# Reading a nanobody's interface with a HicB antitoxin

A tyrosine on a helix, near a strand and several acidic side chains, marks the site studied here. It belongs to the target, a HicB family antitoxin from a bacterial toxin-antitoxin system, and the binder is a nanobody.

Target sequence: MKNYFEYKGYIGTVEFSAEDKIFFGKIQGINDLVTFEGSSVDELEKSFQESVLDYLDTCVSLNKAPEKVFKGSFNVRISKELHQKTALLAFKKGLNLNDIVKEALNYIVKHEEVLG

Starting nanobody: AVQLQASGGGFVQPGGSLRLSCAASGFTSSIKIMGWFRQAPGKEREFVSAIVTAAGITYYADSVKGRFTISRDNSKNTVYLQMNSLRAEDTATYYCAALLSNFFSEDAMAAADYWGQGTQVTVSS

Predicted starting complex, target first:
């Protein structure tokens, strides 16, 4: 069950304001602030999609690169043993460590059953 | 079209308080963010505060945090700026602005779609 919207690589939250009797949300995972609102779930989703397009257009107008939620990089902490084994495998295969990690992550995404 | 009418400015001694109002009229349903800028003589216009009209999320410039409070009354299409602990450097013409975009940044707000005429605030002993 998802409690968020997704559109063009952006994540939109779903919240409710009892004071104003309106649903609202914001784009999650970026420092720029983009908000949207609606009086129904359908209106909120439409407003989210419009707010993403408006954000991108406004960034162009301001000569600003839009922020992306998923930058394609992140930090992980692994054991010294796993690090060494992975690095040696990369060397054996003529790859870098990053290549091995990308292949492993791609496999897990396509084979969720490994996680239970 | 949207019209913005700012009011509530005046003369006040340092340490005093003023409350500014900005009433919006016309096609107000499209307004997403309202806020305040100020401009002192010989200086560039600078951001003061903004509020997201539907959700009530507020923003403040560092120079006014803790002293100024922005609020809104959506039934009257009006935003207020309560200015406390006023200082000589707060002397400026205060402009109300309305933004039709859901994206807030100081740069986006500075390029707002609608502006009021401004109200003078003078802080002097």
């Amino acid at each position: 069950m998802k409690n968020y919207f997704e559109y063009k690589g952006y994540i939109g939250t779903v919240e409710f304001s009892a004071e104003d009797k309106i649903f609202f949300g914001k784009i999650q995972g970026i420092n720029d602030l983009v908000t949207f609102e609606g009086s129904s779930v359908d209106e909120l989703e439409k407003s989210f999609q419009e707010s993403v397009l408006d954000y991108l257009d406004t960034c162009v107008s301001l000569n600003k690169a839009p922020e992306k939620v998923f930058k394609g990089s992140f930090n992980v902490r692994i054991s010294k043993e796993l690090h060494q084994k992975t690095a040696l495998l990369a060397f054996k295969k003529g790859l870098n460590l990053n290549d091995i990690v990308k292949e492993a992550l791609n496999y897990i995404v396509k084979h969720e059953e490994v996680l239970g | 079209a949207v019209q913005l009418q700012a009011s509530g400015g005046g003369f006040v001694q340092p340490g005093g308080s003023l409350r500014l109002s900005c009433a919006a009229s016309g096609f107000t349903s499209s307004i997403k963010i309202m806020g305040w800028f100020r401009q002192a003589p010989g200086k560039e216009r600078e951001f003061v505060s903004a509020i997201v009209t539907a959700a009530g999320i507020t923003y403040y410039a560092d120079s006014v945090k803790g002293r100024f409070t922005i609020s809104r009354d959506n039934s009257k299409n009006t935003v207020y700026l309560q200015m406390n602990s006023l200082r000589a450097e707060d002397t400026a013409t205060y402009y109300c602005a309305a933004l039709l975009s859901n994206f807030f940044s100081e740069d986006a707000m500075a390029a707002a779609d609608y502006w009021g005429q401004g109200t003078q605030v003078t802080v002097s002993s």

Every structure and binding outcome here is a computer prediction, and none is measured. Residues are numbered sequentially along each chain, without an antibody numbering scheme. Each mutant carries one or more swaps and is compared with the baseline, the best design so far, from which it is made.

1. The binder's Phe104 lies in CDR3, the third binding loop, and its contacts are unknown because the starting design cannot be placed reliably on the target. Is F104L likely to harm binding? No, it is predicted to help greatly, and this mutant becomes the baseline. Leu104 rests against target Leu33, and their backbones share a hydrogen bond. The smaller side chain may let the two main chains come close enough to pair.

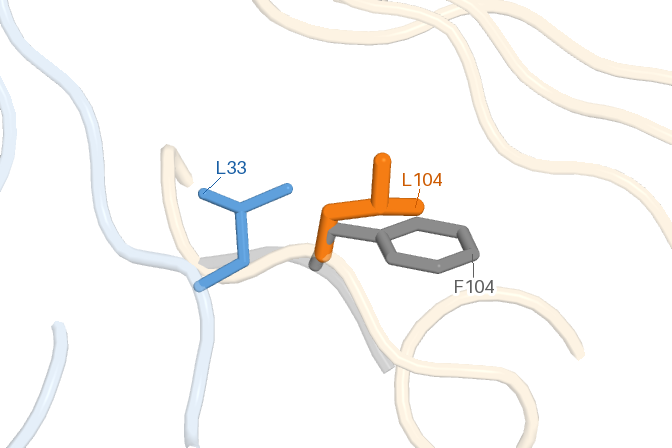
F104L beside target Leu33, with the old side chain gray, the new one orange and the target's residues blue. The close-ups each come from a single predicted structure, whose polar contacts are dashed; the description keeps to bonds found in a majority of the models.

2. Further along CDR3, Asp107 only grazes target Leu62. Could D107W strengthen binding? No, it is predicted to weaken binding sharply, and the baseline stays. The mutant has no dependable placement, so there are no contacts to read. The large indole may simply not fit at this edge of the site.

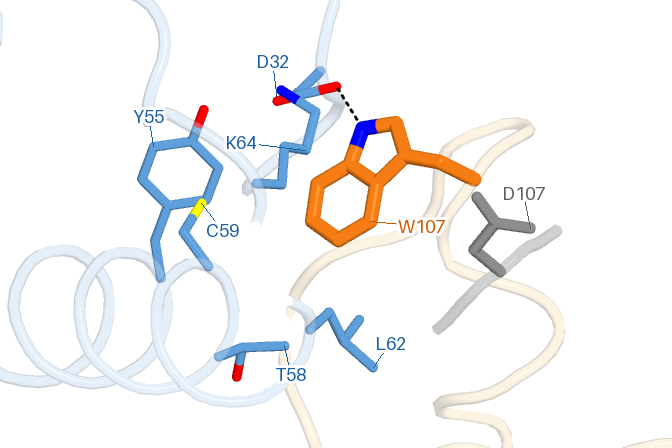
D107W with nearby target residues, including Thr58, Leu62 and Lys64.

3. The binder's Phe103 nestles among target Asp32, Val34, Tyr55, Thr58 and Lys64, while its Asp107 brushes target Leu62. Were the binder to carry F103T/D107E, how would it fare? It is expected to do far worse than the baseline. Again no reliable arrangement emerges. A small, polar threonine is probably a poor substitute for the ring, though this mutant cannot separate the two swaps.

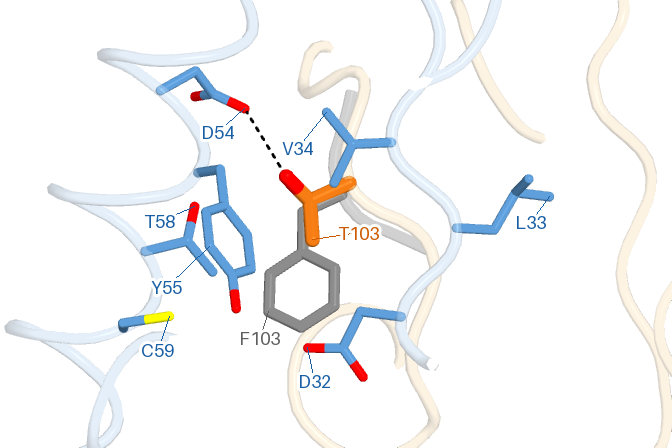
F103T among target residues including Asp32, Val34, Tyr55 and Thr58.

4. Val52 in CDR2 leans on target Thr35; in CDR3, Glu106 makes no lasting contact and Asp107 skims target Leu62. Is V52F/E106D/D107E likely to be harmful? Yes, the predicted loss is large, and the swaps are dropped. The binder's position becomes uncertain. Crowding by the new phenylalanine is one possibility, but no contacts are available to support it.

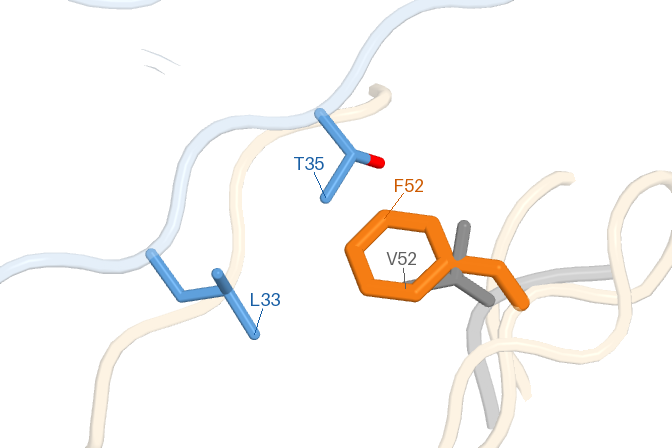
V52F beside target Leu33 and Thr35.

5. Ala55 in CDR2 touches target Phe24. Binder Asn102 lies against target Thr35, pairing backbones with it, and has a backbone hydrogen bond to Asp54, while binder Phe103 occupies the patch around target Tyr55. Could A55I/N102R/F103V boost binding? Yes, it is predicted to, and all three swaps enter the baseline. Ile55 reaches both Phe24 and Thr35. Arg102 forms salt bridges with target Glu50 and Asp54, hydrogen-bonds to Ser47 and touches Ser51. Val103 keeps the ring's partners except Lys64. Wider nonpolar contact and a positive charge facing an acidic helix may outweigh the losses, which include binder Lys32's salt bridge to target Glu37.

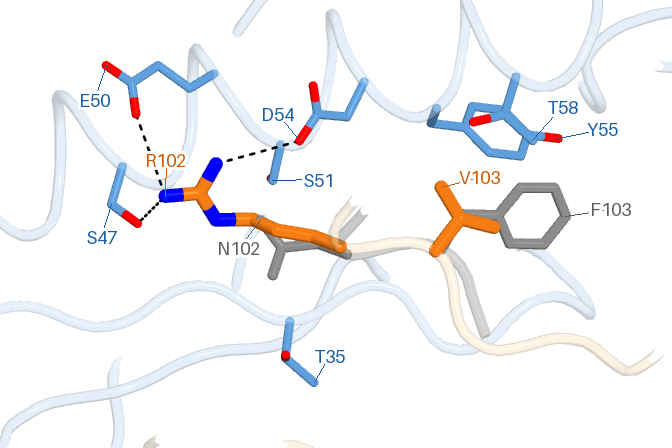
N102R/F103V with target residues including Ser47, Glu50, Asp54 and Tyr55.

6. The binder's Arg102 now engages target Ser47, Glu50, Ser51 and Asp54. How would a binder carrying R102Y compare with the baseline? It is predicted to fare worse, so arginine stays. Tyrosine lies against target Phe36, Glu50, Ser51 and Asp54 and hydrogen-bonds to Glu50, but the salt bridges are gone. This acidic surface seems to suit a flexible cation better than a neutral ring.

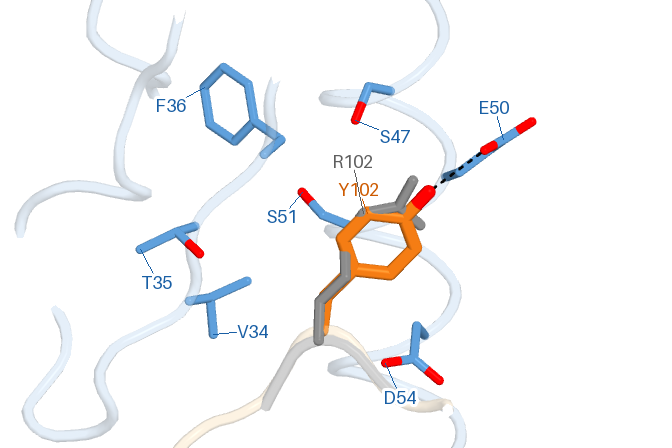
R102Y with target residues including Phe36, Glu50, Ser51 and Asp54.

7. Ala108 in CDR3 makes glancing contact with target Thr58 and Leu62. Is A108L likely to hurt binding? Yes, it is predicted to hurt badly, and it is not kept. Leucine finds no steady partner, binder Arg102 loses its salt bridge to target Asp54, and binder Ser101 moves its hydrogen bond from target Thr58 to Asp54. The extra bulk may push the loop out of position.

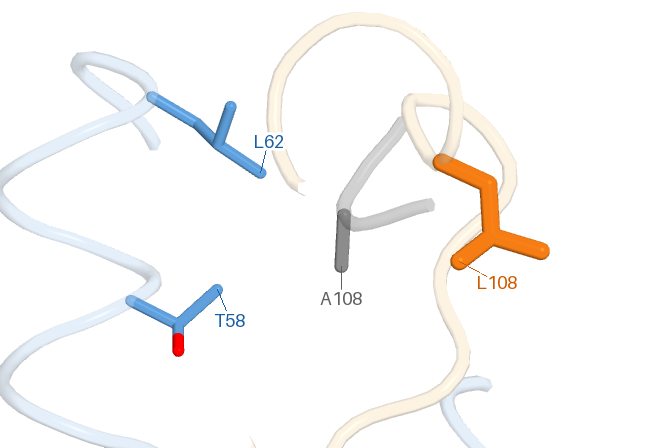
A108L near target Thr58 and Leu62.

8. Binder Val103 touches target Asp32, Val34, Tyr55 and Thr58, and binder Ala108 just reaches Thr58 and Leu62. Could V103F/A108T tighten the binder's hold? Yes, modelled binding improves, and this mutant becomes the baseline. The restored ring regains target Lys64, while Thr108 touches as lightly as alanine. Binder Ser101 adds a hydrogen bond to target Asp54, although Arg102 gives up its salt bridges to target Glu50 and Asp54. Fuller packing at 103 is a plausible reason, but neither swap is tested alone.

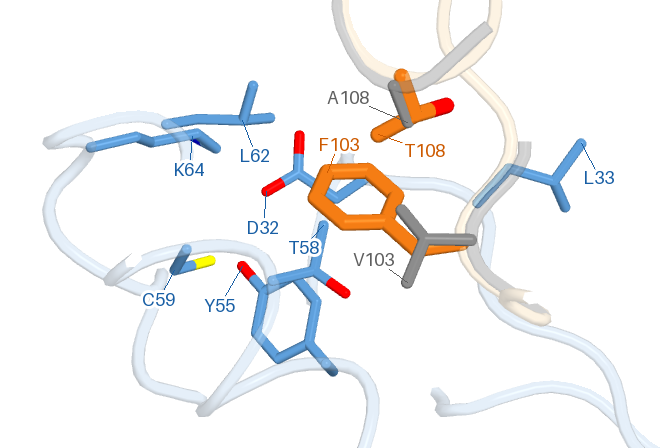
V103F/A108T with target residues including Tyr55, Thr58, Leu62 and Lys64.

9. In CDR2, Val52 now only grazes target Thr35, while Ile55 sits against target Phe24 and Thr35. Were the binder to carry V52D/I55L, how would it do? The prediction puts it far below the baseline. Asp52 hydrogen-bonds to Thr35, but Leu55 keeps only Phe24, and binder Ala54 loses contact with target Glu37. Adding negative charge near an acidic surface may be costly, as may changing the branching at 55.

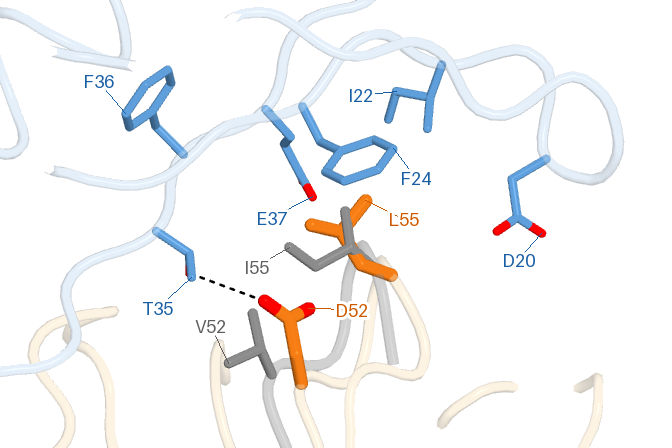
V52D/I55L with target residues including Phe24, Thr35 and Glu37.

10. Binder Ala54 rests on target Glu37, binder Ser101 hydrogen-bonds to target Asp54 and Thr58, and binder Asp107 brushes target Leu62. Is A54F/S101M/D107A likely to harm binding? Yes, it is expected to, and the baseline holds. Each new side chain packs against its predecessor's partners, but methionine cannot replace serine's hydrogen bonds, and binder Phe103 loses target Lys64. These losses may outweigh salt bridges gained elsewhere with target Glu37 and Glu50.

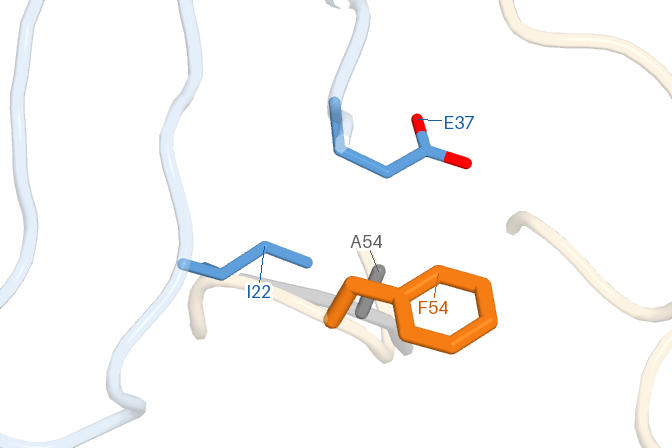
A54F beside target Ile22 and Glu37.

11. Binder Ile55 spans target Phe24 and Thr35; in CDR3, Leu100 scarcely meets target Asp54, and Phe103 covers the patch around target Tyr55. Could I55V/L100T/F103V boost binding? No, predicted binding drops, and the swaps are set aside. Val55 loses Thr35, Thr100 has no lasting contact, and Val103 trades target Lys64 for Asp54. All three side chains shrink, so looser packing is a reasonable guess.

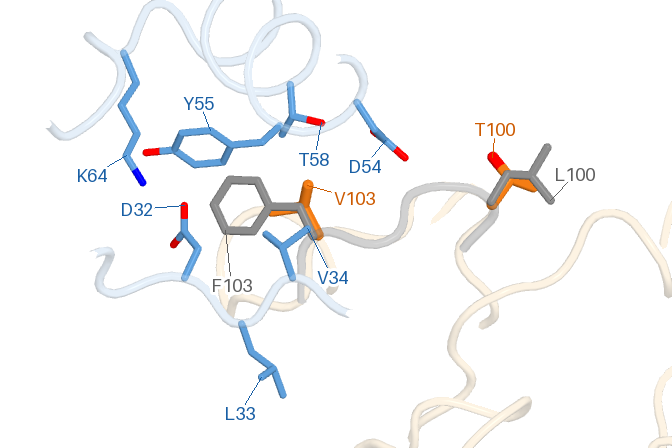
L100T/F103V with target residues including Asp54, Tyr55, Thr58 and Lys64.

12. The ring of binder Phe103 meets target Asp32, Val34, Tyr55, Thr58 and Lys64. With F103Y, how would the binder fare? It is predicted to be on par with the baseline, which keeps phenylalanine. Tyrosine adds a hydrogen bond to Asp32 and loses contact with Lys64. The similar ring appears to fit, and the new bond may only repay the cost of taking a hydroxyl out of water.

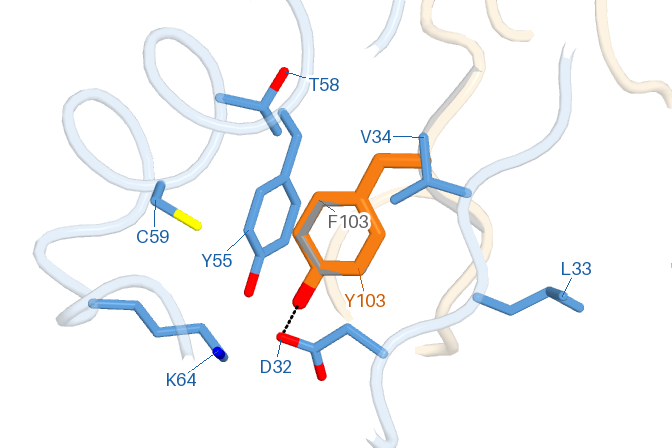
F103Y among target residues including Asp32, Val34, Tyr55 and Lys64.

13. Lys32 in CDR1 has no steady partner, binder Ile55 touches target Phe24 and Thr35, and binder Phe103 sits by target Tyr55 and its neighbors. Is K32N/I55N/F103L likely to be harmful? Yes, predicted binding falls steeply, and the baseline is unchanged. Asn32 also finds no partner, and Leu103 misses target Lys64. Asn55 hydrogen-bonds to target Thr35 and Glu37 but leaves Phe24. The polar bonds probably fail to make up for the lost hydrophobic packing.

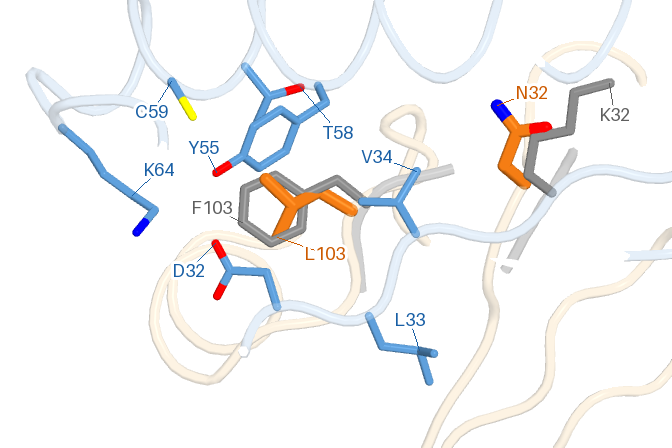
K32N/F103L with target residues including Asp32, Val34, Tyr55 and Lys64.

14. Binder Phe103 offers a nonpolar face to target Val34, Tyr55 and their neighbors. Could F103H improve binding? No, it is expected to weaken binding, so phenylalanine remains. Histidine hydrogen-bonds to target Asp32 and Thr58 but no longer reaches Lys64, and binder Ser101 loses its own bond to Thr58. A smaller, more polar ring seems less suited to this patch.

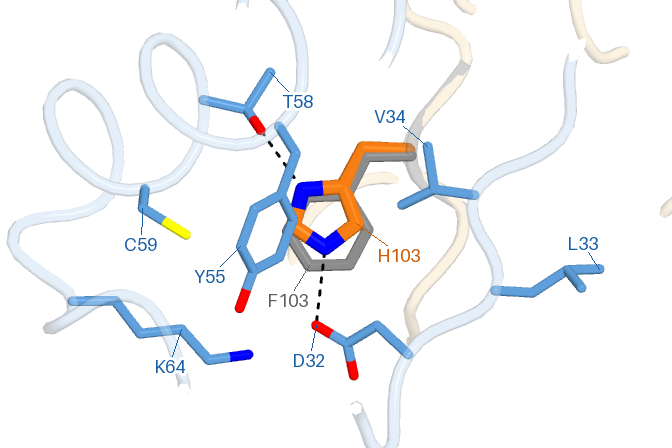
F103H among target residues including Asp32, Tyr55 and Thr58.

15. Back in CDR2, Ile55 lies across target Phe24 and Thr35. Were the binder to carry I55Y, how would it compare? It is predicted to fall far short of the baseline. The tyrosine keeps both partners, adds target Glu37 and hydrogen-bonds to the backbone of target Gly25. These contacts do not explain the loss, though fitting so large a ring may strain the loop.

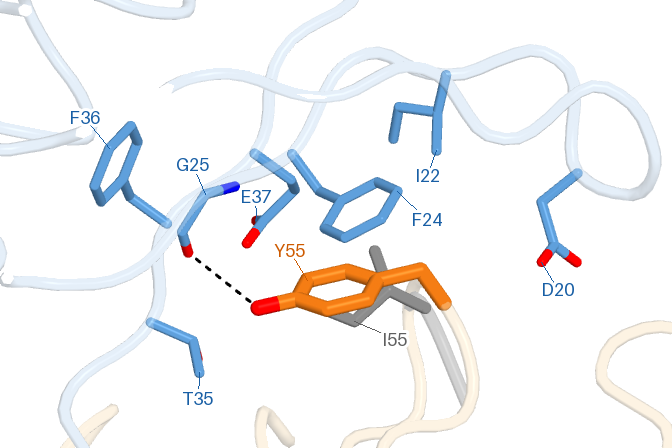
I55Y with target residues including Phe24, Gly25, Thr35 and Glu37.

16. Binder Phe103 still contacts target Asp32, Val34, Tyr55, Thr58 and Lys64. Is F103W likely to damage binding? Yes, the expected damage is severe, and the swap is discarded. Tryptophan reaches target Cys59 in place of Lys64, and binder Ser101 loses its hydrogen bond to Thr58. The double ring may be too large to fit without disturbing its neighbors.

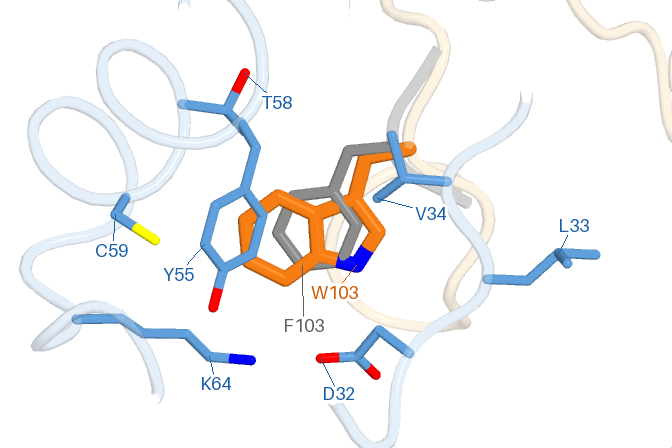
F103W among target residues including Tyr55, Thr58, Cys59 and Lys64.

17. Binder Asp107 makes only slight contact with target Leu62. Could D107E boost binding? No, computed binding stays about level, and aspartate is retained. The longer glutamate settles against Leu62 with the same charge, apparently to little effect. This suggests that the other swaps drive the losses in mutants 3 and 4, although those are built on an earlier baseline.

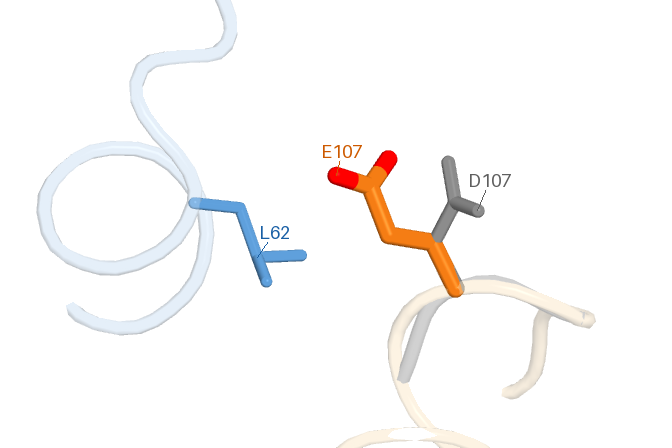
D107E beside target Leu62.

The best design overall is mutant 8, which differs from the start by A55I/N102R/F104L/A108T. It is predicted to bind far better than the start, and its interface is modelled with confidence.

Final nanobody: AVQLQASGGGFVQPGGSLRLSCAASGFTSSIKIMGWFRQAPGKEREFVSAIVTAIGITYYADSVKGRFTISRDNSKNTVYLQMNSLRAEDTATYYCAALLSRFLSEDTMAAADYWGQGTQVTVSS

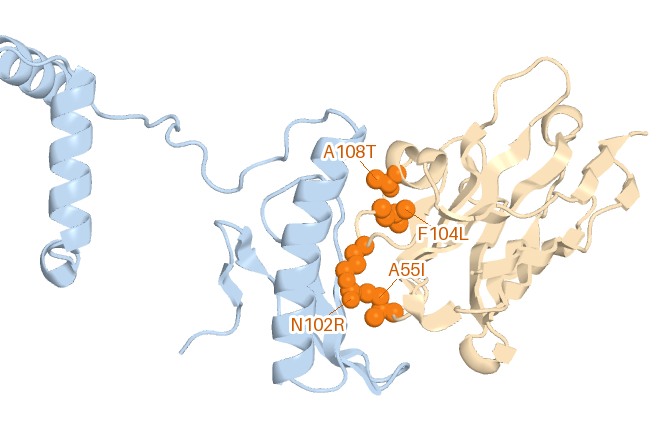
The whole final complex, with the target pale blue, the binder pale orange and the side chains that differ from the start as orange spheres.

The predictions favor an interface carried by binder positions 101 to 104. Leucine at 104 gives the clearest gain from a single swap, packing against target Leu33 and pairing with its backbone. Position 103 does best with a six-membered aromatic ring against target Val34, Tyr55 and Thr58: phenylalanine and tyrosine are about equal, histidine is worse and tryptophan far worse. At 102, arginine is favored over tyrosine. In the final model it pairs backbones with target Thr35, hydrogen-bonds to Ser47 and forms a salt bridge with Glu37, though its acidic partner varies between mutants. The small hydroxyl side chain of binder Ser101 bonds to target Asp54 and Thr58.

In CDR2, the favored design places a medium-sized, branched hydrophobic residue, Ile55, across target Phe24 and Thr35, with binder Ala54 against target Glu37. The framework's Arg72 adds a salt bridge to target Asp20, which no mutant tests.

The predictions disfavor bulky replacements such as tyrosine at binder position 55, tryptophan at 107 and leucine at 108. Mutants that replace binder Val52 also fare badly, though always alongside other swaps. Extra hydrogen bonds alone bring no dependable gain in predicted binding, and side chains whose size and polarity match their patch of the target appear to matter more.